# Nanobody variants against a PHB depolymerase

The target was a PHB depolymerase from Pseudomonadota, or possibly one domain of it, an enzyme that degrades the polyester polyhydroxybutyrate. The binding site comprised a strand near the start of the chain, neighbouring helices and loops, and the C-terminal region. All structures and outcomes below were computed, not measured, and remain unverified predictions.

Target sequence: MIKQVVEEHGVDPDRIFITGLSSGGAMTSVMLATYPDVFAGGAIIAGLPYRSANTLMQALFRMKGYGGPSDSKLEALVRDASENVKNWPTISVWHGSLDQTVDSSNADAIVRQWQGIHDVEGPPTRTETVDGYPRKVWCDASGREVIEEYNITGMGHGTPLETEGAEGVGASGEYMLEVGISSTRHIAHFWGLSAVEQTV

Starting nanobody: QLQLVESGGGLVQAGGSLRLSCTASGFTVGMGWFRQGPGKEREFVASINTIDGSTYYADSVKGRFTISRDNAKNTLYLQMNSLKSEDTAVYYCAASRILDVDGGFIFEYWGKGTRVTVSS

Numbering is sequential along each chain, not by an antibody scheme. Initially, binder R97, L99 and V101 paired backbones with the target strand at F17 and T19. Each candidate was made from, and compared with, the best design so far, called the working design.

## R97E, V101R and D102T

With R97E, V101R and D102T, the nanobody ranked far worse. No reliable complex was predicted. Glutamate might have relieved repulsion between binder R97 and target R15, but V101 had nestled against target I18, G24 and M27, where a long, charged arginine probably fitted poorly.

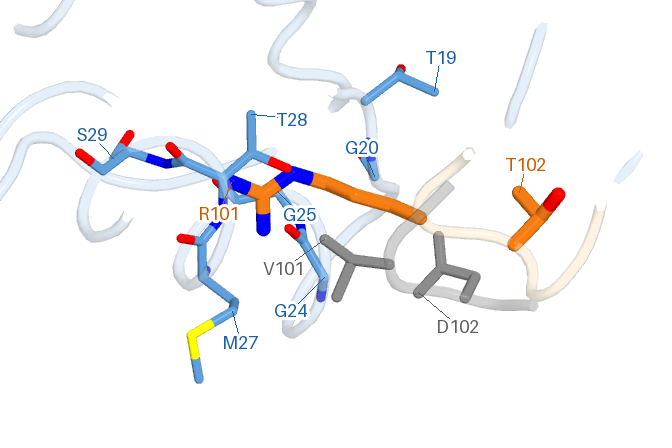
V101R and D102T overlaid on the earlier pose near target T19, G24 and M27, with old side chains gray, new ones orange and target residues blue. The close-ups each come from a single predicted structure, whose polar contacts are dashed; a bond that most other predictions lack is treated as absent in the text.

## L99W, V101D and F105L

Computed binding went down sharply with L99W, V101D and F105L. The candidate could not be placed with confidence. Binder L99 and V101 had occupied a nonpolar surface around target I18, so tryptophan's bulk or the cost of burying aspartate may have been responsible.

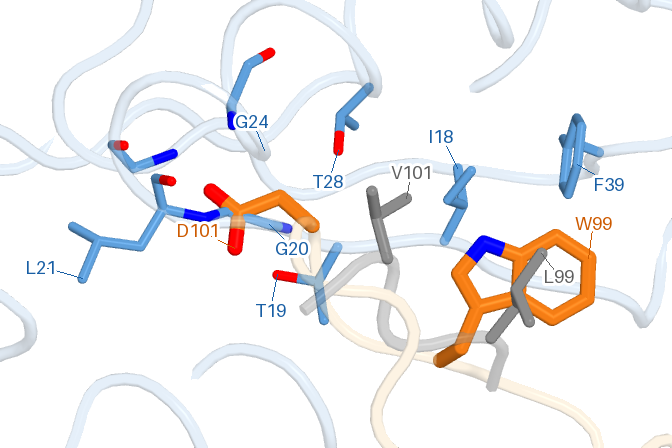
L99W and V101D overlaid on the earlier pose near target I18, G24 and F39.

## R97D, F105T and F107N

The candidate carrying R97D, F105T and F107N ranked far lower. Its placement was also uncertain. Neither binder phenylalanine had touched the target consistently, and removing the like charge beside target R15 should have helped, so the contacts left this loss unexplained.

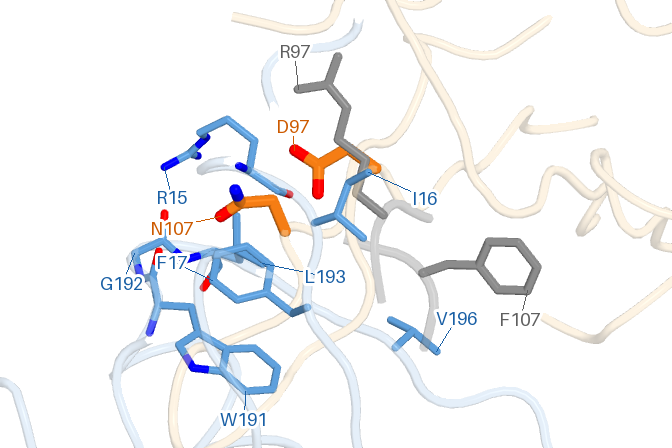
R97D and F107N overlaid on the earlier pose near target R15, F17 and L193.

## S47E, L99V and E108L

Together, S47E, L99V and E108L ranked better and entered the working design. In a shifted pose, binder L108 lay against target A188 as well as L193, a nonpolar patch plausibly better suited to leucine than glutamate. V99 kept its backbone bonds but lost target I18 and F39, and E47 had no stable partner. No edit could be credited alone.

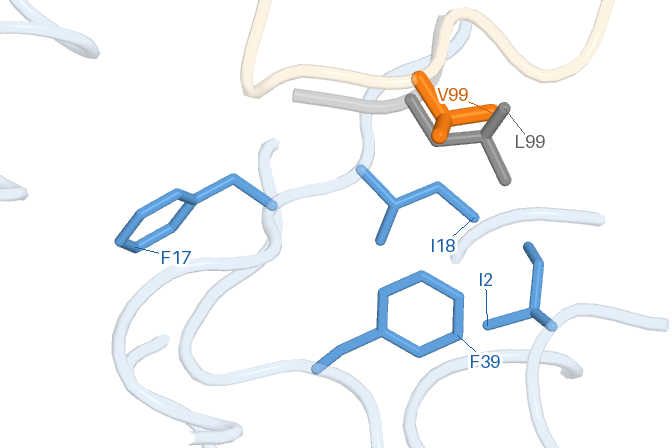
L99V beside target F17, I18 and F39.

## E47S, V99L and D100Q

Combining E47S, V99L and D100Q lowered computed binding. The pose moved and binder L99 regained target I18 and F39, while Q100, like the aspartate before it, only grazed target T19. Position 47 had no steady partner either way, so the contacts offered no clear cause.

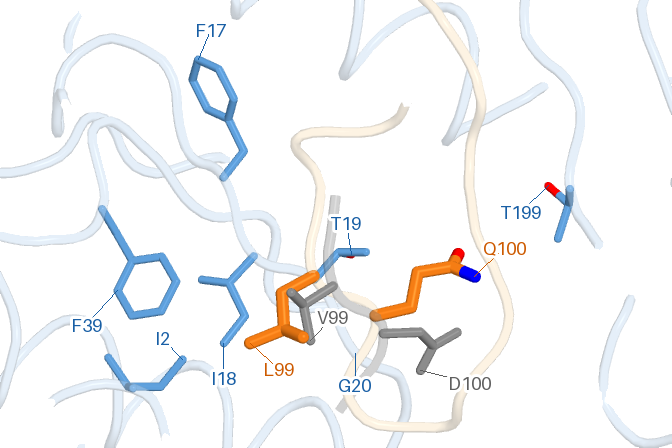
V99L and D100Q beside target I18, T19 and F39.

## D52M, V101N and L108M

With D52M, V101N and L108M, the candidate ranked much worse. Binder N101 added hydrogen bonds to target G24 and T28, but these may not have repaid the burial of an amide beside I18 and M27. Meanwhile, M108 lost the packing on target L193, and M52 lost a faint contact with target M1.

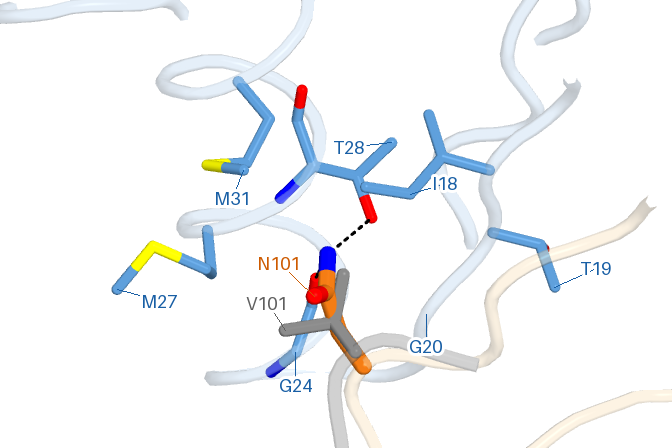
V101N among target I18, G24, M27 and T28.

## R97Y, V99T and L108I

The edits R97Y, V99T and L108I sent computed binding far down. No dependable pose emerged. Binder positions 97 and 99 had paired with the target strand, and L108 had touched target A188 and L193, so altered shape or polarity could have disturbed either region.

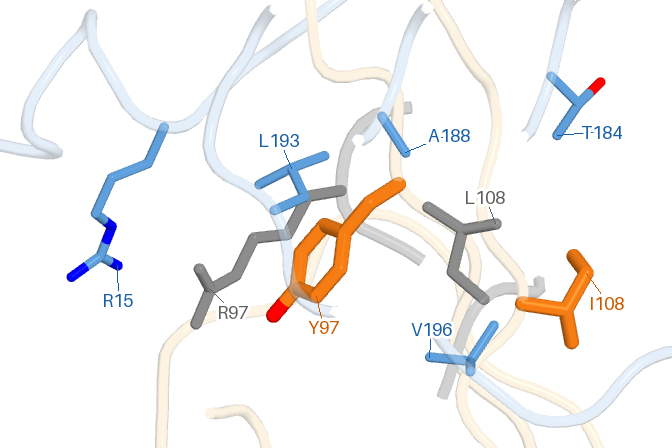
L108I and R97Y overlaid on the earlier pose near target R15, A188 and L193.

## V99L, D100Q and L108A

The candidate with V99L, D100Q and L108A ranked higher and became the working design. Binder L99 recovered target I18 and F39, Q100 hydrogen-bonded to target Q198 and T199, and A108 still touched target L193. The pose shifted, bringing the nanobody framework onto the target's tail: binder F34 and F44 met E197 and T199, respectively, and binder R42 formed a salt bridge with E197.

V99L and D100Q had earlier ranked worse alongside S47 and L108. The difference therefore lay in E47, A108 or both; perhaps the smaller alanine let the tail settle against the binder.

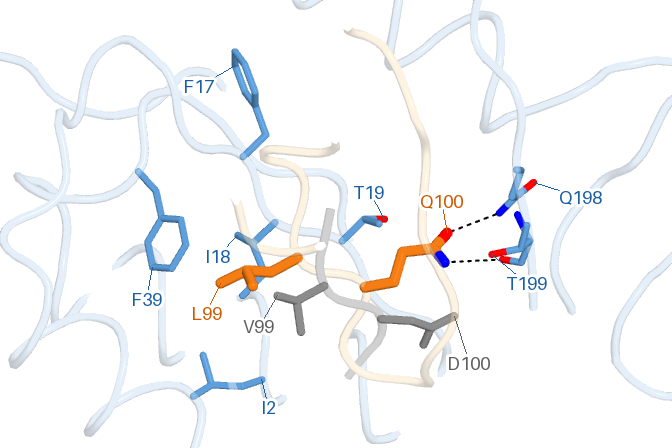
V99L and D100Q beside target I18, F39, Q198 and T199.

## I51V, F105H and F107M

Introducing I51V, F105H and F107M gave a lower rank. Binder H105 and M107 preserved the backbone bonds to target T199 and E197. The shorter V51, however, no longer reached target M1 and V5, and Q100 lost its bond to target T199; either loss may have mattered.

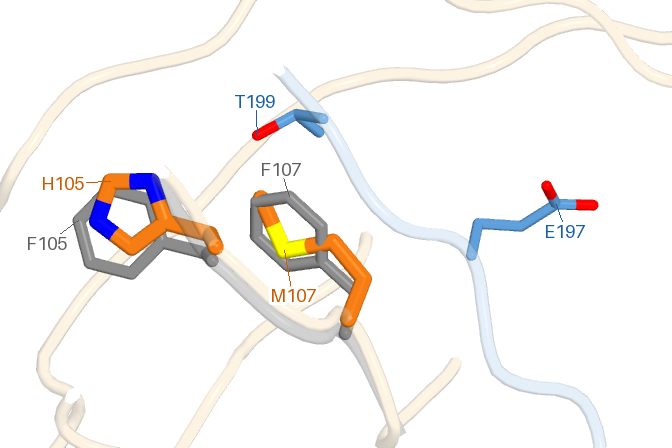
F107M and F105H beside target E197 and T199.

## D52M, R97I and F107K

Computed binding fell steeply with D52M, R97I and F107K. Binder I97 stayed paired with target F17, but K107 lost the backbone bond to target E197 and the packing on T199. Binder F34, R42 and F44 also disengaged as the pose moved, suggesting that the hold on the tail mattered.

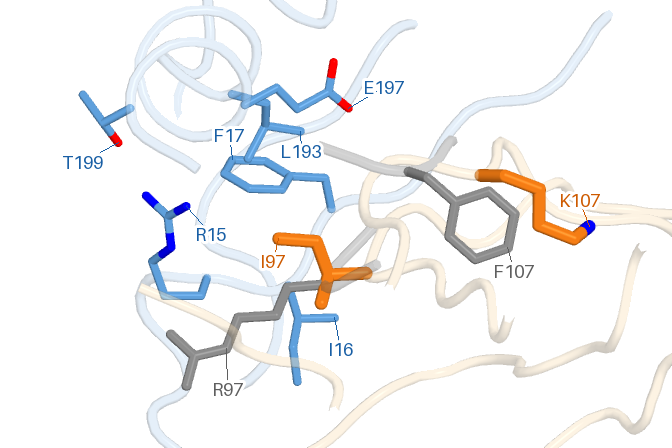
R97I and F107K with target F17, L193, E197 and T199.

## D102G, F105L and I106G

The combination of D102G, F105L and I106G ranked far worse. All three positions lost their target partners: L21 for D102, T199 for F105, and T184, V196 and Q198 for I106. Besides removing side chains, the glycines probably made the binding loop more flexible and costlier to order.

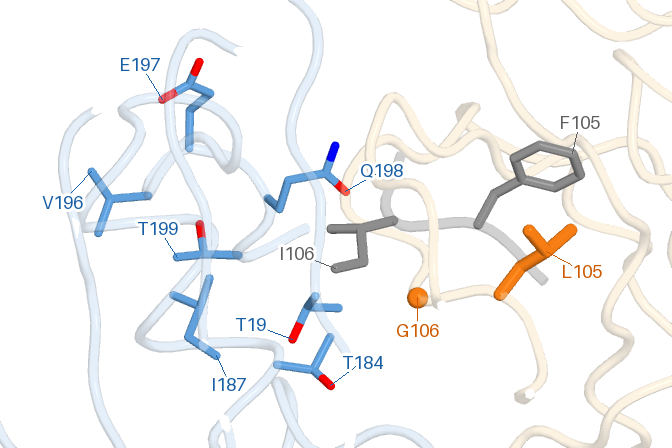
I106G and F105L near target T184, V196, Q198 and T199.

## E47S, Q100S and A108G

After E47S, Q100S and A108G, computed binding went down markedly. Binder S100 was apparently too short to reproduce glutamine's bonds to the tail, and G108 lacked the methyl group that had rested on target L193. S47 bonded to target Q198 instead of T199, and the salt bridge to E197 disappeared.

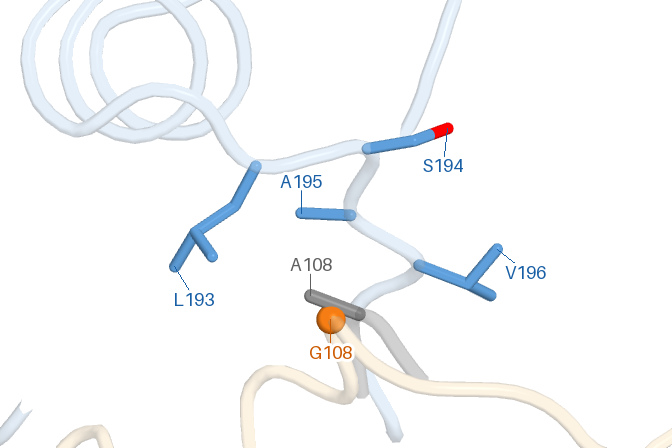
A108G beside target L193, S194 and A195.

## R97S, D102F and G103K

A candidate bearing R97S, D102F and G103K ranked much lower. Binder S97 remained paired with the strand, while F102 traded a hydrogen bond to target L21 for packing on S23 and G24. Binder R42, E47 and Q100 each lost a polar link to the tail, which may have outweighed the new contacts.

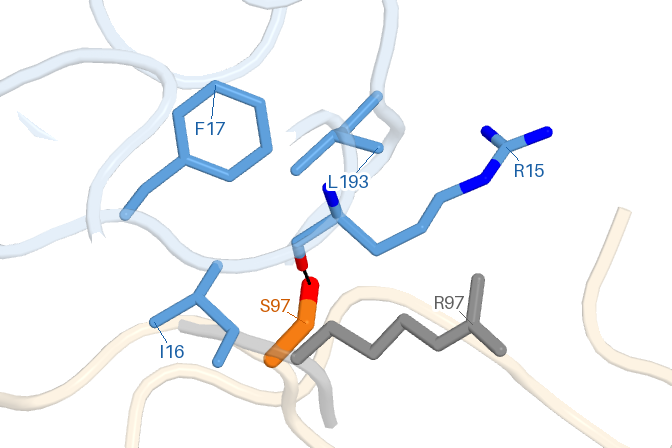
R97S beside target R15, I16 and F17.

## R97Y, L99M and Y109M

With R97Y, L99M and Y109M, the design ranked far lower. Strand pairing survived, but binder Y97 leaned on target R15 rather than I16, M99 exchanged target F39 for I2, and M109 lost target L193. Backbone pairing thus seemed insufficient without well-fitted side chains.

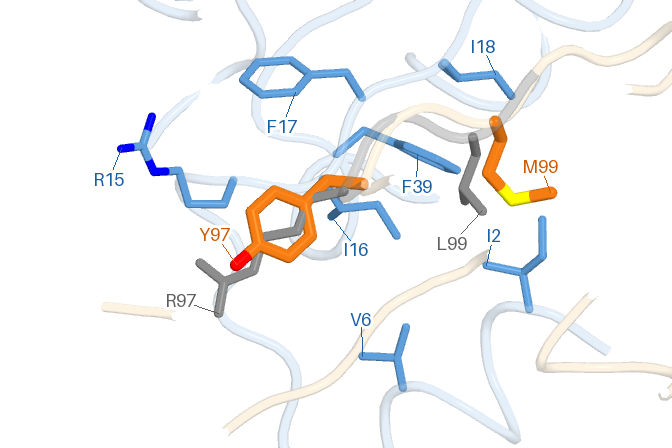
L99M and R97Y among target I2, R15, I18 and F39.

## Q100D, I106D and A108L

The edits Q100D, I106D and A108L greatly reduced computed binding. The complex could not be modelled reliably. Aspartate at 106 put charge where isoleucine had packed against target T184, V196 and Q198, a plausible penalty, while the other edits restored residues from an earlier working design.

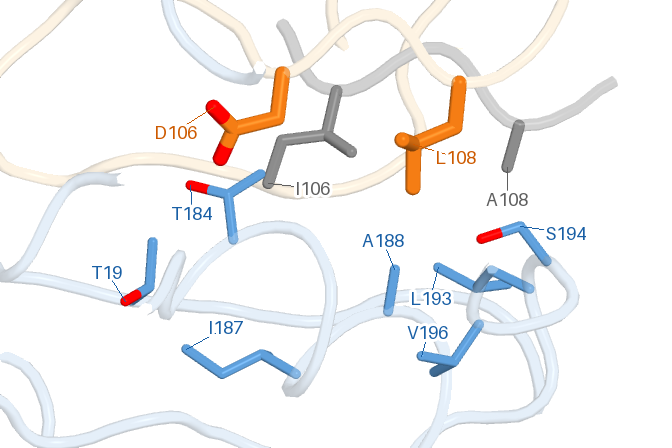
I106D and A108L overlaid on the earlier pose near target T184, L193 and V196.

## E47S, Q100R and A108D

The candidate with E47S, Q100R and A108D ranked much worse. Binder positions 47 and 100 gave up their hydrogen bonds to the tail, and R42 lost its salt bridge. D108 still touched target L193, although a carboxylate was probably a poor partner for leucine.

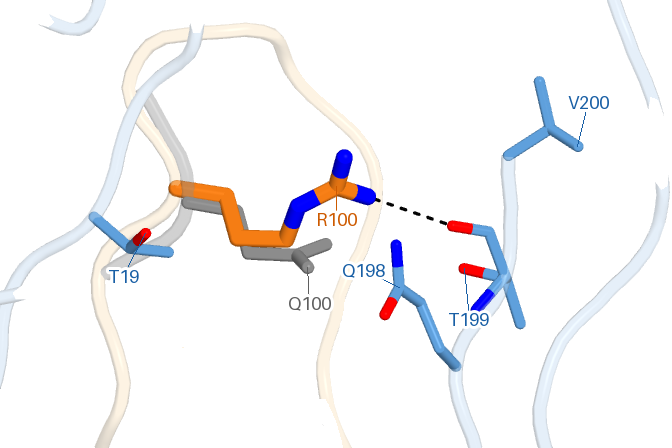
Q100R near target T19, Q198 and T199.

## Q100D, D102G and G103L

Computed binding dropped heavily with Q100D, D102G and G103L. Binder D100 kept a hydrogen bond to target Q198 but not T199, G102 lost target L21, and L103 found no steady partner. In the shifted pose, binder F105 and W110 also lost bonds to the tail, suggesting a wider loosening.

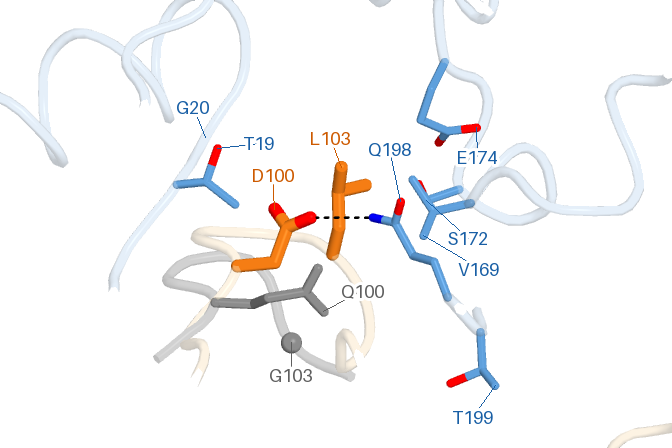
Q100D and G103L near target T19, Q198 and T199.

## I51V, R97A and I106V

Shortening side chains through I51V, R97A and I106V gave a worse rank. Binder A97 and V106 retained their predecessors' partners, but V51 lost target V5 and Q100 lost its bond to target T199. Both candidates containing I51V shared these losses, although neither isolated that edit.

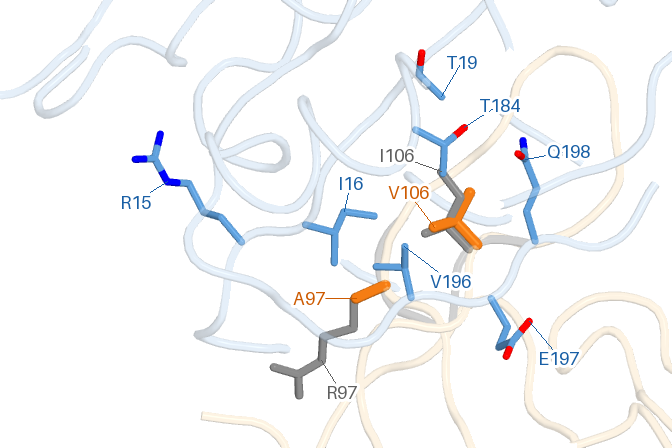
I106V and R97A near target I16, T184, V196 and Q198.

## The best design and what the predictions favored

The best design came from the V99L, D100Q and L108A candidate. It differed from the start by S47E, D100Q and E108A, ranked far better than it, and had a confidently predicted interface.

Final sequence: QLQLVESGGGLVQAGGSLRLSCTASGFTVGMGWFRQGPGKEREFVAEINTIDGSTYYADSVKGRFTISRDNAKNTLYLQMNSLKSEDTAVYYCAASRILQVDGGFIFAYWGKGTRVTVSS

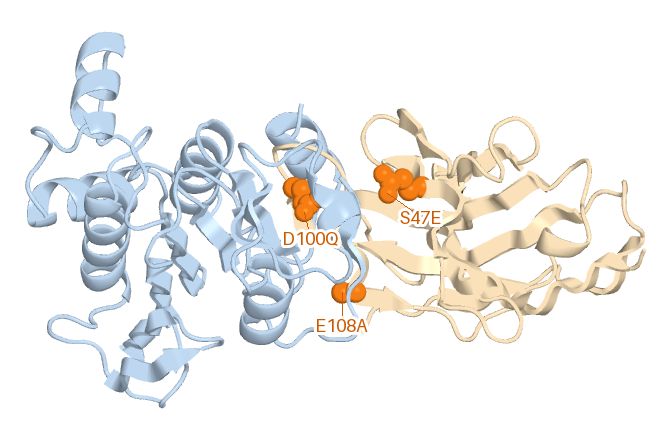
The final complex, with the target pale blue, the binder pale orange and the side chains of S47E, D100Q and E108A as orange spheres.

The predictions favored a loop that paired its backbone with two target segments: binder positions 97, 99 and 101 with F17 and T19, and positions 105 and 107 with T199 and E197. Nonpolar side chains filled the space around them, with I98 on target F17, W191 and L193, L99 on target I18 and F39, V101 on target G24 and M27, and I106 on target T184 and V196. Small A108 and aromatic Y109 covered target L193, while I51 reached target M1 and V5.

Polar groups were favored where they had partners: binder Q100, E47 and R42 on the target's tail, and D102 on the backbone of target L21. Because edits came in groups, individual preferences remained inferences. The predictions nonetheless weighed against polar or charged residues at 101, aspartate at 106 or 108, glycine at 102, 106 or 108, and replacing R97, F105 or F107.